The target is a TetR family transcriptional regulator from Bacillales. The site considered here is mostly helical, drawn from two stretches far apart in sequence and from adjoining loops, and it mixes hydrophobic side chains with polar and charged ones.

Target sequence: MRERLLQAAMELMKRKGLKFTISDLAAELGTSKRTIYEHFESKEHIVGTLVDEAVSEVKRIEQGIYRDESLSCAEKLSAILTILPKGLQLGDHRLLSDLKRFASDEWLKVDRLLQEEWGTVRTIIEEGIAAGQFRPVHVPTIVQLMKGASVSLFDADFLMNTDCTLAGAVRTMADVFLQGLIPEDPNQEMKQ

The binder is a nanobody (VHH) of 124 residues, with three recognition loops, CDR1, CDR2 and CDR3.

Starting sequence: EVQLVESGGGLVQPGGSLRLSCAASRFFFPIYLMYWVRQAPGKGLEWVSEIDQDGSSTKYPDSVKGRFTISRDNAKNTLYLQMNSLRPEDTAVYYCAAMLEVYGRPRHGYRTQRGQGTLVTVSS

Predicted structure:
């Protein structure tokens, strides 16, 4: 039931942003408000749980990628820079705006992830330089640039006015940084 | 190195069923797109099924659609292929494969090494 409640809430958020009600959720599931309140104290608790689970998902995936022995440093970096949670639609400019305006404590959790959780990325870059997979660069500077670029893409006005998705935007960002880190490419095998 | 081990093949009569398994190790299984391919005697590889990372999207060619069902259990690092209504033309060695779609490259993905395969023989 709890998982069904959270999934229904995500579907309602696609249609109504944060303006959905507990009554809407009960109707979507064919259940009562009492049943919902047996699992969650409020709508704010539901939204906070969805954000917490999205943040936890991103962190878990990051660690899984880092530990994946089949990936090169470039592959790990590309995959980590492009992680998005699968349920919470942060690329929807309306939801992004609603989070920042009406659930700022929950948005702060996402923002903290974008601003403060770069240790794994730093480690991968350092390992890649040591292994000759990346050309030598000043690592604190490249990490600061990656952070700034990532933060700038999570912007409702940008996403509303562009013809690309957030997923596409972070993929573009990752490609640009990787092309700048990879030693001179003598052929085109990476494009294939 | 990625390791994929297929099992569950065998001899079955036409109209019968088999369930193939693929045990994956040495990579973070949940982030990989997984698929099955087969190679009939004297023929090239044929794609037979694909499943996305969380199991929510599956794809099949017309030759097996409605008869084969791909599934995955990310907690057990295992991929499955349920094969029903088997026909003699399904006779092949079946392999699982993993692909990570790494951002920015239309063809960029890791074709991990195929496993050793599991033989399915459909014969009366």
């Amino acid at each position: 039931m709890r998982e069904r409640l959270l999934q229904a809430a995500m579907e309602l958020m696609k249609r109504k942003g944060l303006k959905f009600t507990i009554s809407d959720l009960a109707a979507e599931l064919g259940t009562s408000k009492r049943t919902i309140y047996e699992h969650f104290e409020s709508k704010e608790h539901i939204v906070g749980t969805l954000v917490d689970e999205a943040v936890s998902e991103v962190k878990r995936i990051e660690q899984g990628i880092y530990r994946d022995e089949s990936l090169s440093c470039a592959e790990k970096l590309s995959a980590i820079l492009t992680i998005l949670p699968k349920g919470l639609q942060l690329g929807d400019h309306r939801l992004l705006s609603d989070l920042k305006r009406f659930a700022s404590d929950e948005w702060l959790k996402v923002d903290r992830l974008l601003q403060e959780e770069w240790g794994t990325v730093r480690t991968i870059i350092e390992e890649g330089i040591a292994a000759g997979q990346f050309r030598p660069v000043h690592v604190p500077t490249i990490v600061q640039l990656m952070k700034g670029a990532s933060v700038s893409l999570f912007d409702a006005d940008f996403l509303m006015n562009t013809d690309c998705t957030l997923a596409g935007a972070v993929r573009t960002m990752a490609d640009v940084f990787l092309q700048g880190l990879i030693p001179e490419d003598p052929n085109q095998e990476m494009k294939q | 190195e990625v390791q994929l081990v297929e099992s569950g093949g065998g001899l079955v009569q036409p109209g019968g069923s088999l369930r193939l398994s693929c045990a994956a190790s040495r990579f973070f299984f949940p982030i990989y797109l997984m698929y099955w391919v087969r190679q009939a005697p004297g023929k090239g590889l044929e794609w037979v099924s694909e499943i996305d990372q969380d199991g929510s999207s599956t794809k099949y060619p017309d030759s097996v659609k409605g008869r084969f069902t791909i599934s995955r259990d990310n907690a057990k690092n295992t991929l499955y292929l349920q094969m029903n209504s088997l026909r003699p033309e399904d006779t092949a060695v079946y392999y699982c494969a993993a692909m990570l779609e790494v951002y920015g490259r239309p063809r960029h993905g890791y074709r991990t090494q195929r496993g050793q395969g599991t033989l399915v023989t459909v014969s009366s």

All structures and binding effects described here are computed predictions, and none is an experimental measurement. Each trial mutates the parent, meaning the best design so far, and is compared with it. Residues are numbered sequentially along each chain, not by an antibody scheme.

## Trial 1: F28->N

In the binder's CDR1, F28->N exchanges an aromatic ring for a small polar amide. The starting design cannot be placed reliably on the target, so the partners of F28 are unknown. With this mutation, the binder is predicted to hold the target more loosely. The variant has no dependable placement either, though the loss of hydrophobic surface is a possible cause.

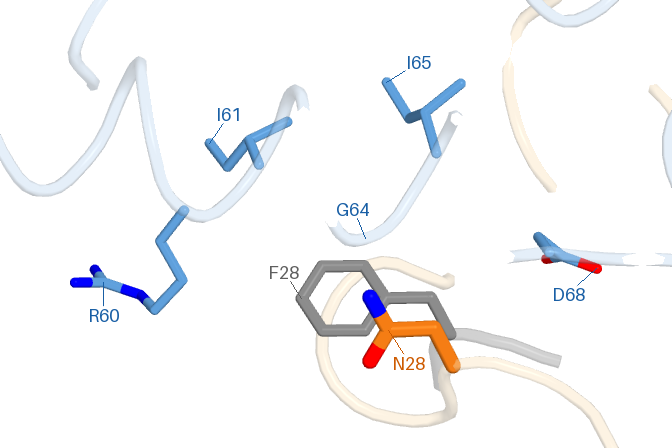
The binder's F28->N, with the old side chain in gray, the new one in orange, and target residues R60, I61, G64, I65 and D68 in blue. In every panel, a dashed line is a polar contact in that particular model; only those that persist from model to model count as bonds in the text.

## Trial 2: F28->S and V102->W

F28->S puts a small hydroxyl side chain in CDR1, while V102->W adds a bulky indole to CDR3. Neither original residue has assignable contacts. The variant's predicted affinity decreases. Its position on the target remains uncertain, and the effects of the two mutations cannot be separated.

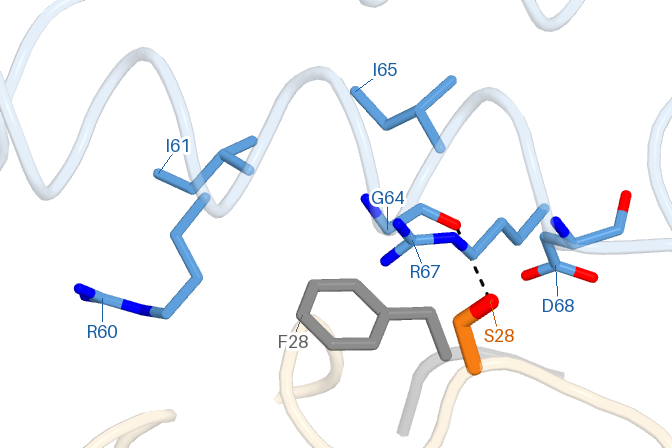
The binder's F28->S, with target residues R60, I61, G64, I65, R67 and D68.

## Trial 3: F28->L

F28->L replaces the same ring, its partners still undefined, with a branched aliphatic side chain. For predicted binding, the mutation is harmful. No reliable complex emerges, but because leucine is also nonpolar, the result suggests that hydrophobicity alone is insufficient and that the ring's size or flat shape matters.

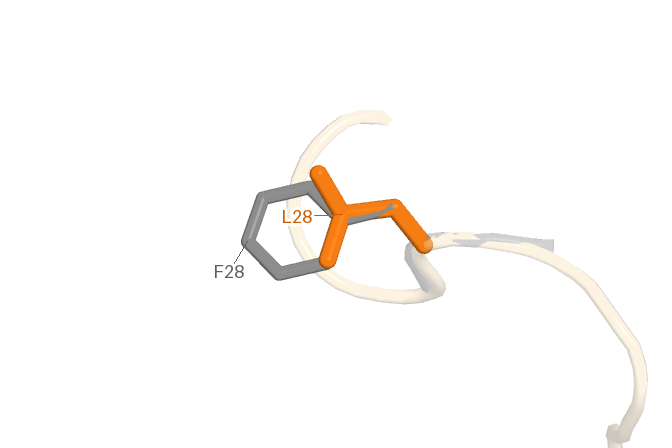
The binder's F28->L, with the parent laid onto the variant's pose and no target residue near enough to draw.

## Trial 4: F27->N

F27->N turns the neighboring CDR1 phenylalanine, also without known contacts, into a polar residue. Against the target, the variant is predicted to perform worse than the parent. There is no trustworthy interface to explain why; the ring might help shape the loop.

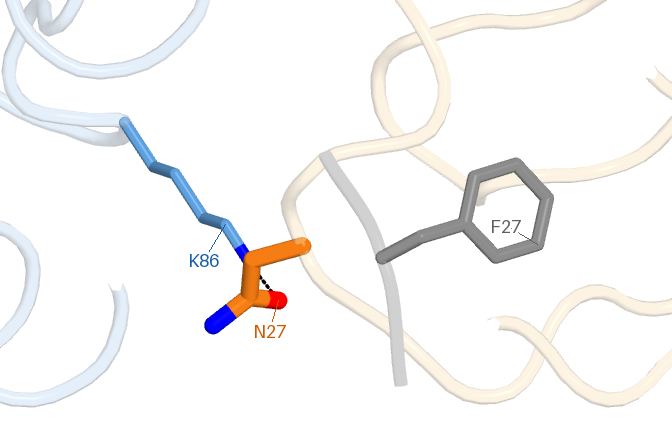
The binder's F27->N and target residue K86, with the parent laid onto the variant's pose.

## Trial 5: Y103->F

In CDR3, Y103->F removes a hydroxyl and keeps the ring. What the tyrosine touches is unresolved. Once the mutation is made, the binder is expected to bind about as before, and the parent is retained. The placement is still unsettled, and the hydroxyl appears to matter little either way.

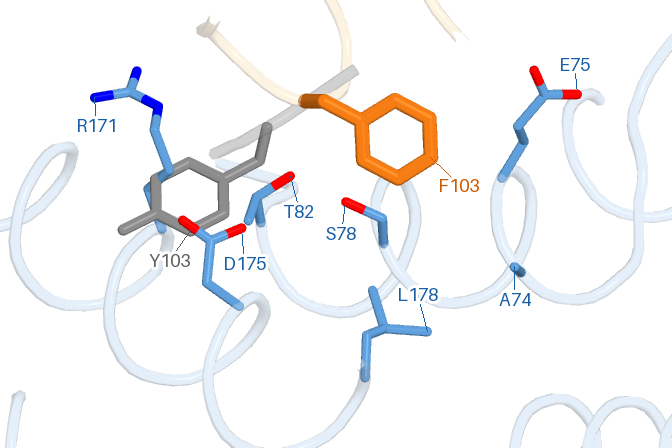
The binder's Y103->F, with target residues including S78, T82, R171, D175 and L178.

## Trial 6: Y32->N

Y32->N replaces a CDR1 tyrosine of undetermined contacts with a shorter side chain that can also form hydrogen bonds. The variant's computed affinity falls. With no settled geometry for either design, a need for tyrosine's reach or ring is only a tentative reading.

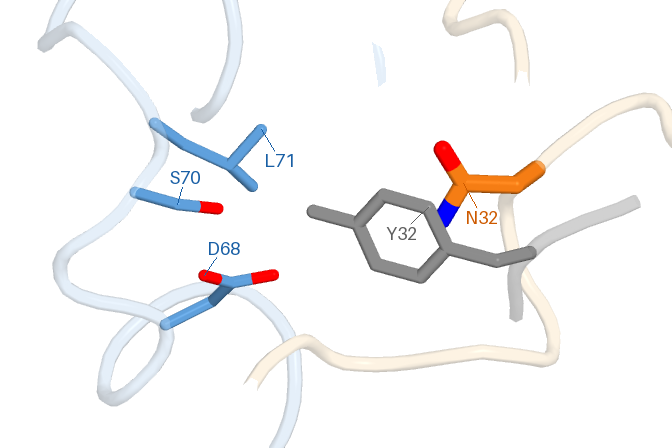
The binder's Y32->N, with target residues D68, S70 and L71.

## Trial 7: Y103->A

Y103->A cuts the CDR3 tyrosine, whose surroundings are undefined in the parent, down to a methyl group. For binding to the target, the mutation is predicted to be beneficial, and it is carried forward.

The binder now takes up a well-defined position. Its A103 packs against target A174 and D175 and forms a hydrogen bond from its backbone to target S78. Since tyrosine and phenylalanine behave alike here, the likely obstacle is the bulk of the ring. A small side chain may let the main chain approach the helices closely enough to bond directly.

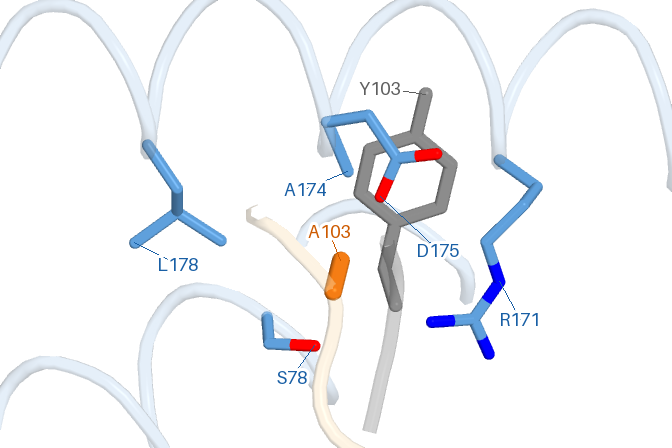
The binder's Y103->A and target residues S78, R171, A174, D175 and L178, with the parent laid onto the variant's pose.

## Trial 8: P106->S and R111->L

P106->S and R111->L both alter CDR3. In the parent, P106 only grazes target Q179, whereas R111 lies against target S70 and E75, hydrogen bonding to the backbone of the first and forming a salt bridge with the second. The variant fares worse than the parent in the prediction and can no longer be placed reliably. Leucine cannot make arginine's polar bonds, and serine may loosen a loop that proline restrains, so either mutation could be responsible.

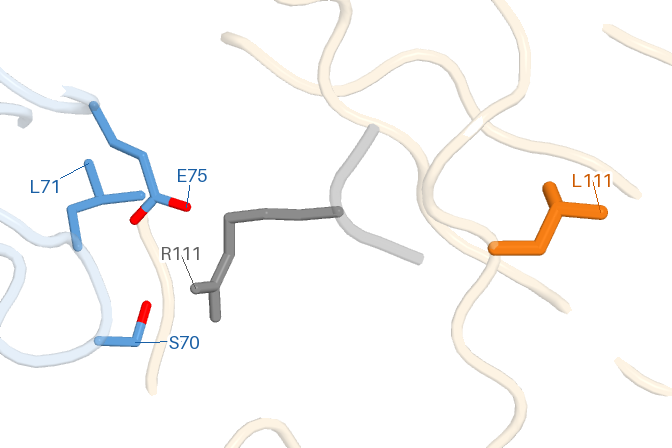
The binder's R111->L and target residues S70, L71 and E75, with the variant laid onto the parent's pose.

## Trial 9: G104->A

G104->A adds a methyl group to a CDR3 glycine whose backbone hydrogen bonds to target D175. With alanine in place, the binder is modelled as binding more loosely. The hydrogen bond is gone, and A104 merely brushes target D175. Glycine permits close approaches and backbone angles that other residues resist, and this bond probably depends on one or both.

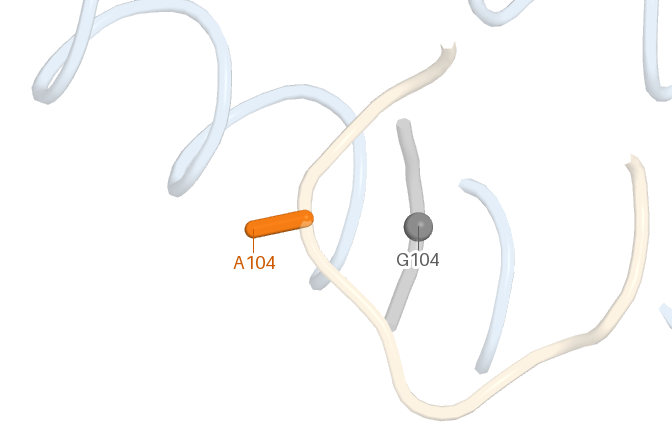
The binder's G104->A, with the parent laid onto the variant's pose and no target residue within drawing range.

## Trial 10: D54->W

In CDR2, D54->W substitutes a large indole for a short acidic side chain that rests against target K86. The variant's predicted affinity increases, and W54 joins A103 in the parent.

The tryptophan meets the same lysine. Aspartate might seem its natural partner, but the earlier model shows packing without a salt bridge. Lysine also has a long hydrocarbon stem, which a broad ring can plausibly cover better, at a lower cost in shed water than a carboxylate pays.

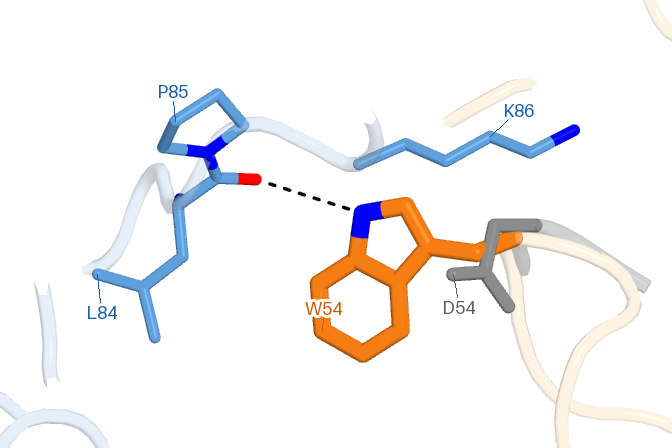
The binder's D54->W, with target residues L84, P85 and K86.

## Trial 11: R105->L and Y110->F

R105->L and Y110->F remove a charge and a hydroxyl from CDR3. R105 has only a glancing contact with target A74, and Y110 has no persistent partner on the target. Together the mutations are computed to benefit binding, and both are kept.

L105 settles against target A74, E75, L178 and I182, while F110 just reaches target S70. Elsewhere, binder Y32 gains a hydrogen bond to target D68, binder V102 meets target S78, and the backbone of binder G104 bonds to target Q179. The salt bridge from binder R111 to target E75 is lost, so it appears dispensable in this setting. Leucine's fit to a largely nonpolar patch is a plausible source of the gain, although neither mutation is tested alone.

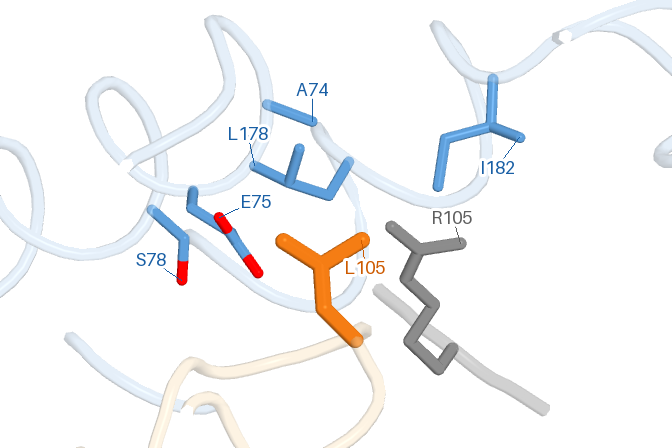
The binder's R105->L, with target residues A74, E75, S78, L178 and I182.

## Trial 12: F28->Y and Y32->S

F28->Y adds a hydroxyl to one CDR1 ring, and Y32->S removes another ring. In the parent, F28 lies across target I61, G64, I65 and D68, and both its backbone and Y32 hydrogen bond to that aspartate. Against the target, the variant is predicted to do far worse than the parent, and it loses any dependable placement. The added hydroxyl may suit the nonpolar surface poorly, and serine may be too short to reach target D68, but their shares are unknown.

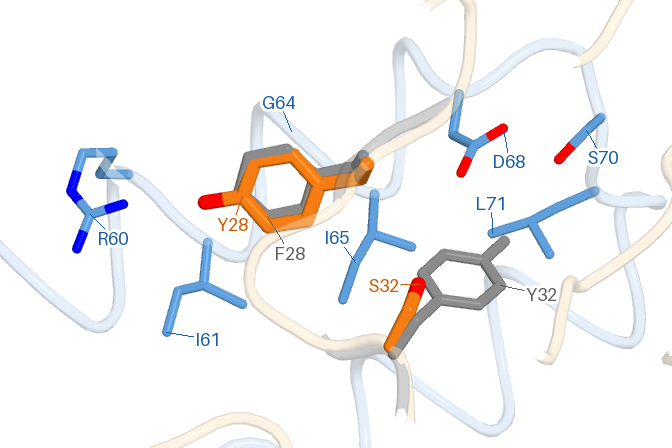
The binder's F28->Y and Y32->S and target residues including I61, G64, I65 and D68, with the variant laid onto the parent's pose.

## Trial 13: W54->D

W54->D returns aspartate to the CDR2 position where tryptophan rests on target K86. Once it is in place, the binder is expected to bind far more loosely. D54 still touches the lysine, yet binder Y32 loses its bond to target D68, and binder V102 and A103 lose their packing against target S78 and A174, respectively. In agreement with trial 10, tryptophan is favored, perhaps because it steadies the orientation of the whole binder.

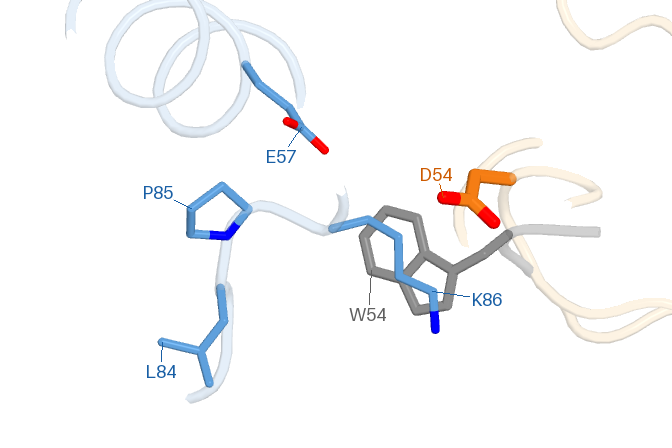
The binder's W54->D, with target residues E57, L84, P85 and K86.

## Trial 14: Y32->T

Y32->T offers a hydroxyl on a short, branched side chain in place of the CDR1 tyrosine that hydrogen bonds to target D68. Predicted affinity drops sharply, and the complex is no longer well defined. Asparagine, serine and threonine can all form hydrogen bonds, yet every variant carrying one here ranks below its parent. The likely requirement is a donor held well out from the backbone, as on tyrosine's rigid ring.

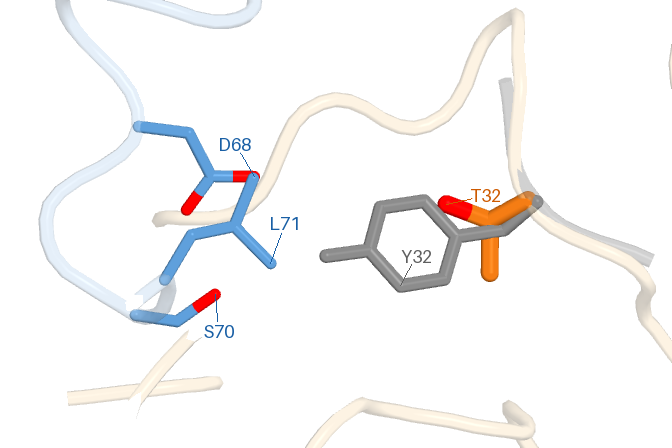
The binder's Y32->T and target residues D68, S70 and L71, with the variant laid onto the parent's pose.

## Trial 15: A103->R

A103->R brings a long cationic side chain into CDR3, where alanine sits against target R171, A174 and D175 and bonds through its backbone to target S78. For modelled binding, the mutation is harmful. R103 keeps the backbone bond but packs only against target R171. The bond from binder Y32 to target D68 and the contact of binder V102 with target S78 also disappear. Repulsion between the arginines may contribute, but excess size would explain tyrosine and phenylalanine here as well.

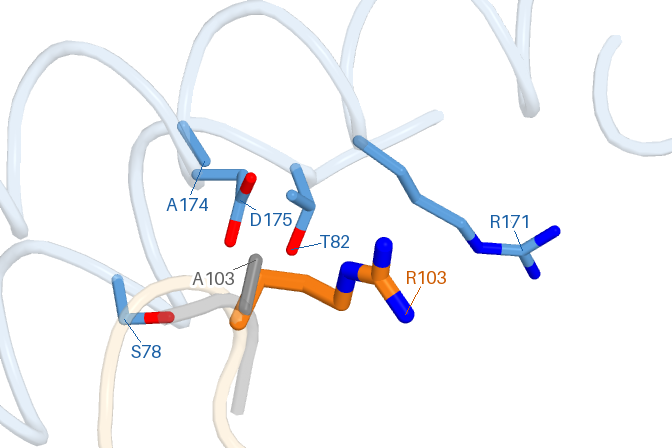
The binder's A103->R, with target residues S78, T82, R171, A174 and D175.

## Trial 16: L105->F

L105->F places an aromatic ring where the CDR3 leucine contacts target A74, E75, L178 and I182. The variant's predicted binding is far worse than the parent's. Of those partners, F105 retains only I182. Binder V102 and H108 lose their packing against target S78 and L71, respectively, and binder G104 loses its bond to target Q179. The larger, rigid ring probably fits the patch poorly and displaces the surrounding loop.

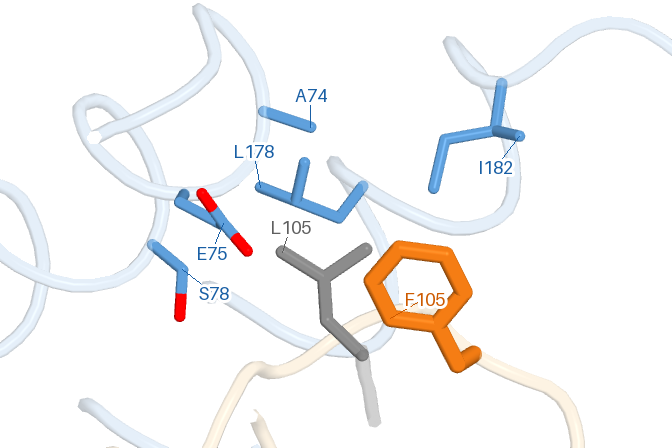
The binder's L105->F, with target residues A74, E75, S78, L178 and I182.

## What the target asks of a binder

The best design overall is that of trial 11, carrying D54->W, Y103->A, R105->L and Y110->F. It is predicted to bind far better than the starting design, through a confidently modelled interface.

Final sequence: EVQLVESGGGLVQPGGSLRLSCAASRFFFPIYLMYWVRQAPGKGLEWVSEIDQWGSSTKYPDSVKGRFTISRDNAKNTLYLQMNSLRPEDTAVYYCAAMLEVAGLPRHGFRTQRGQGTLVTVSS

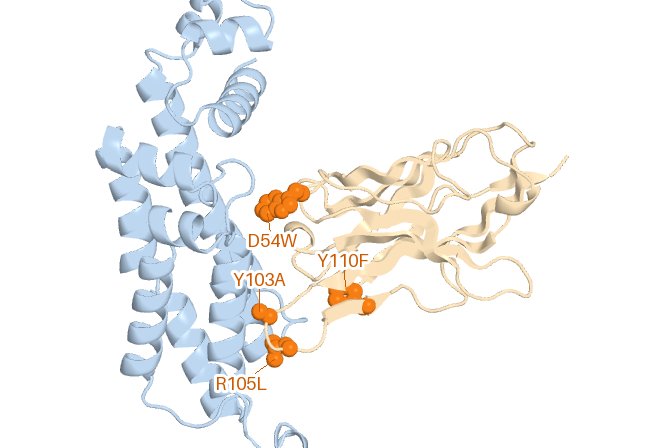
The whole final complex, with the target in pale blue, the binder in pale orange, and the side chains that differ from the start as orange spheres.

The predictions favor a CDR3 that lies close against the target's helices. Alanine at binder position 103 and glycine at 104 appear to let the backbone bond to target S78, D175 and Q179, while leucine at 105 suits the patch around target A74, L178 and I182. Flanking them, binder V102 packs against target E75 and S78, and binder H108 hydrogen bonds to target S70 and E75, though neither position is varied alone.

In CDR1, the predictions favor phenylalanine at 28, lying over target I61, G64 and I65, and tyrosine at 32, reaching target D68. Binder I31 adds an untested contact with target I65. In CDR2, they prefer tryptophan to aspartate at 54, against target K86.

They disfavor bulky residues at binder position 103, even a methyl group at 104, phenylalanine at 105, and short polar replacements for the rings at 27, 28 and 32. Shape seems to count as much as hydrophobicity: phenylalanine is predicted to outperform leucine at 28, and leucine to outperform phenylalanine at 105.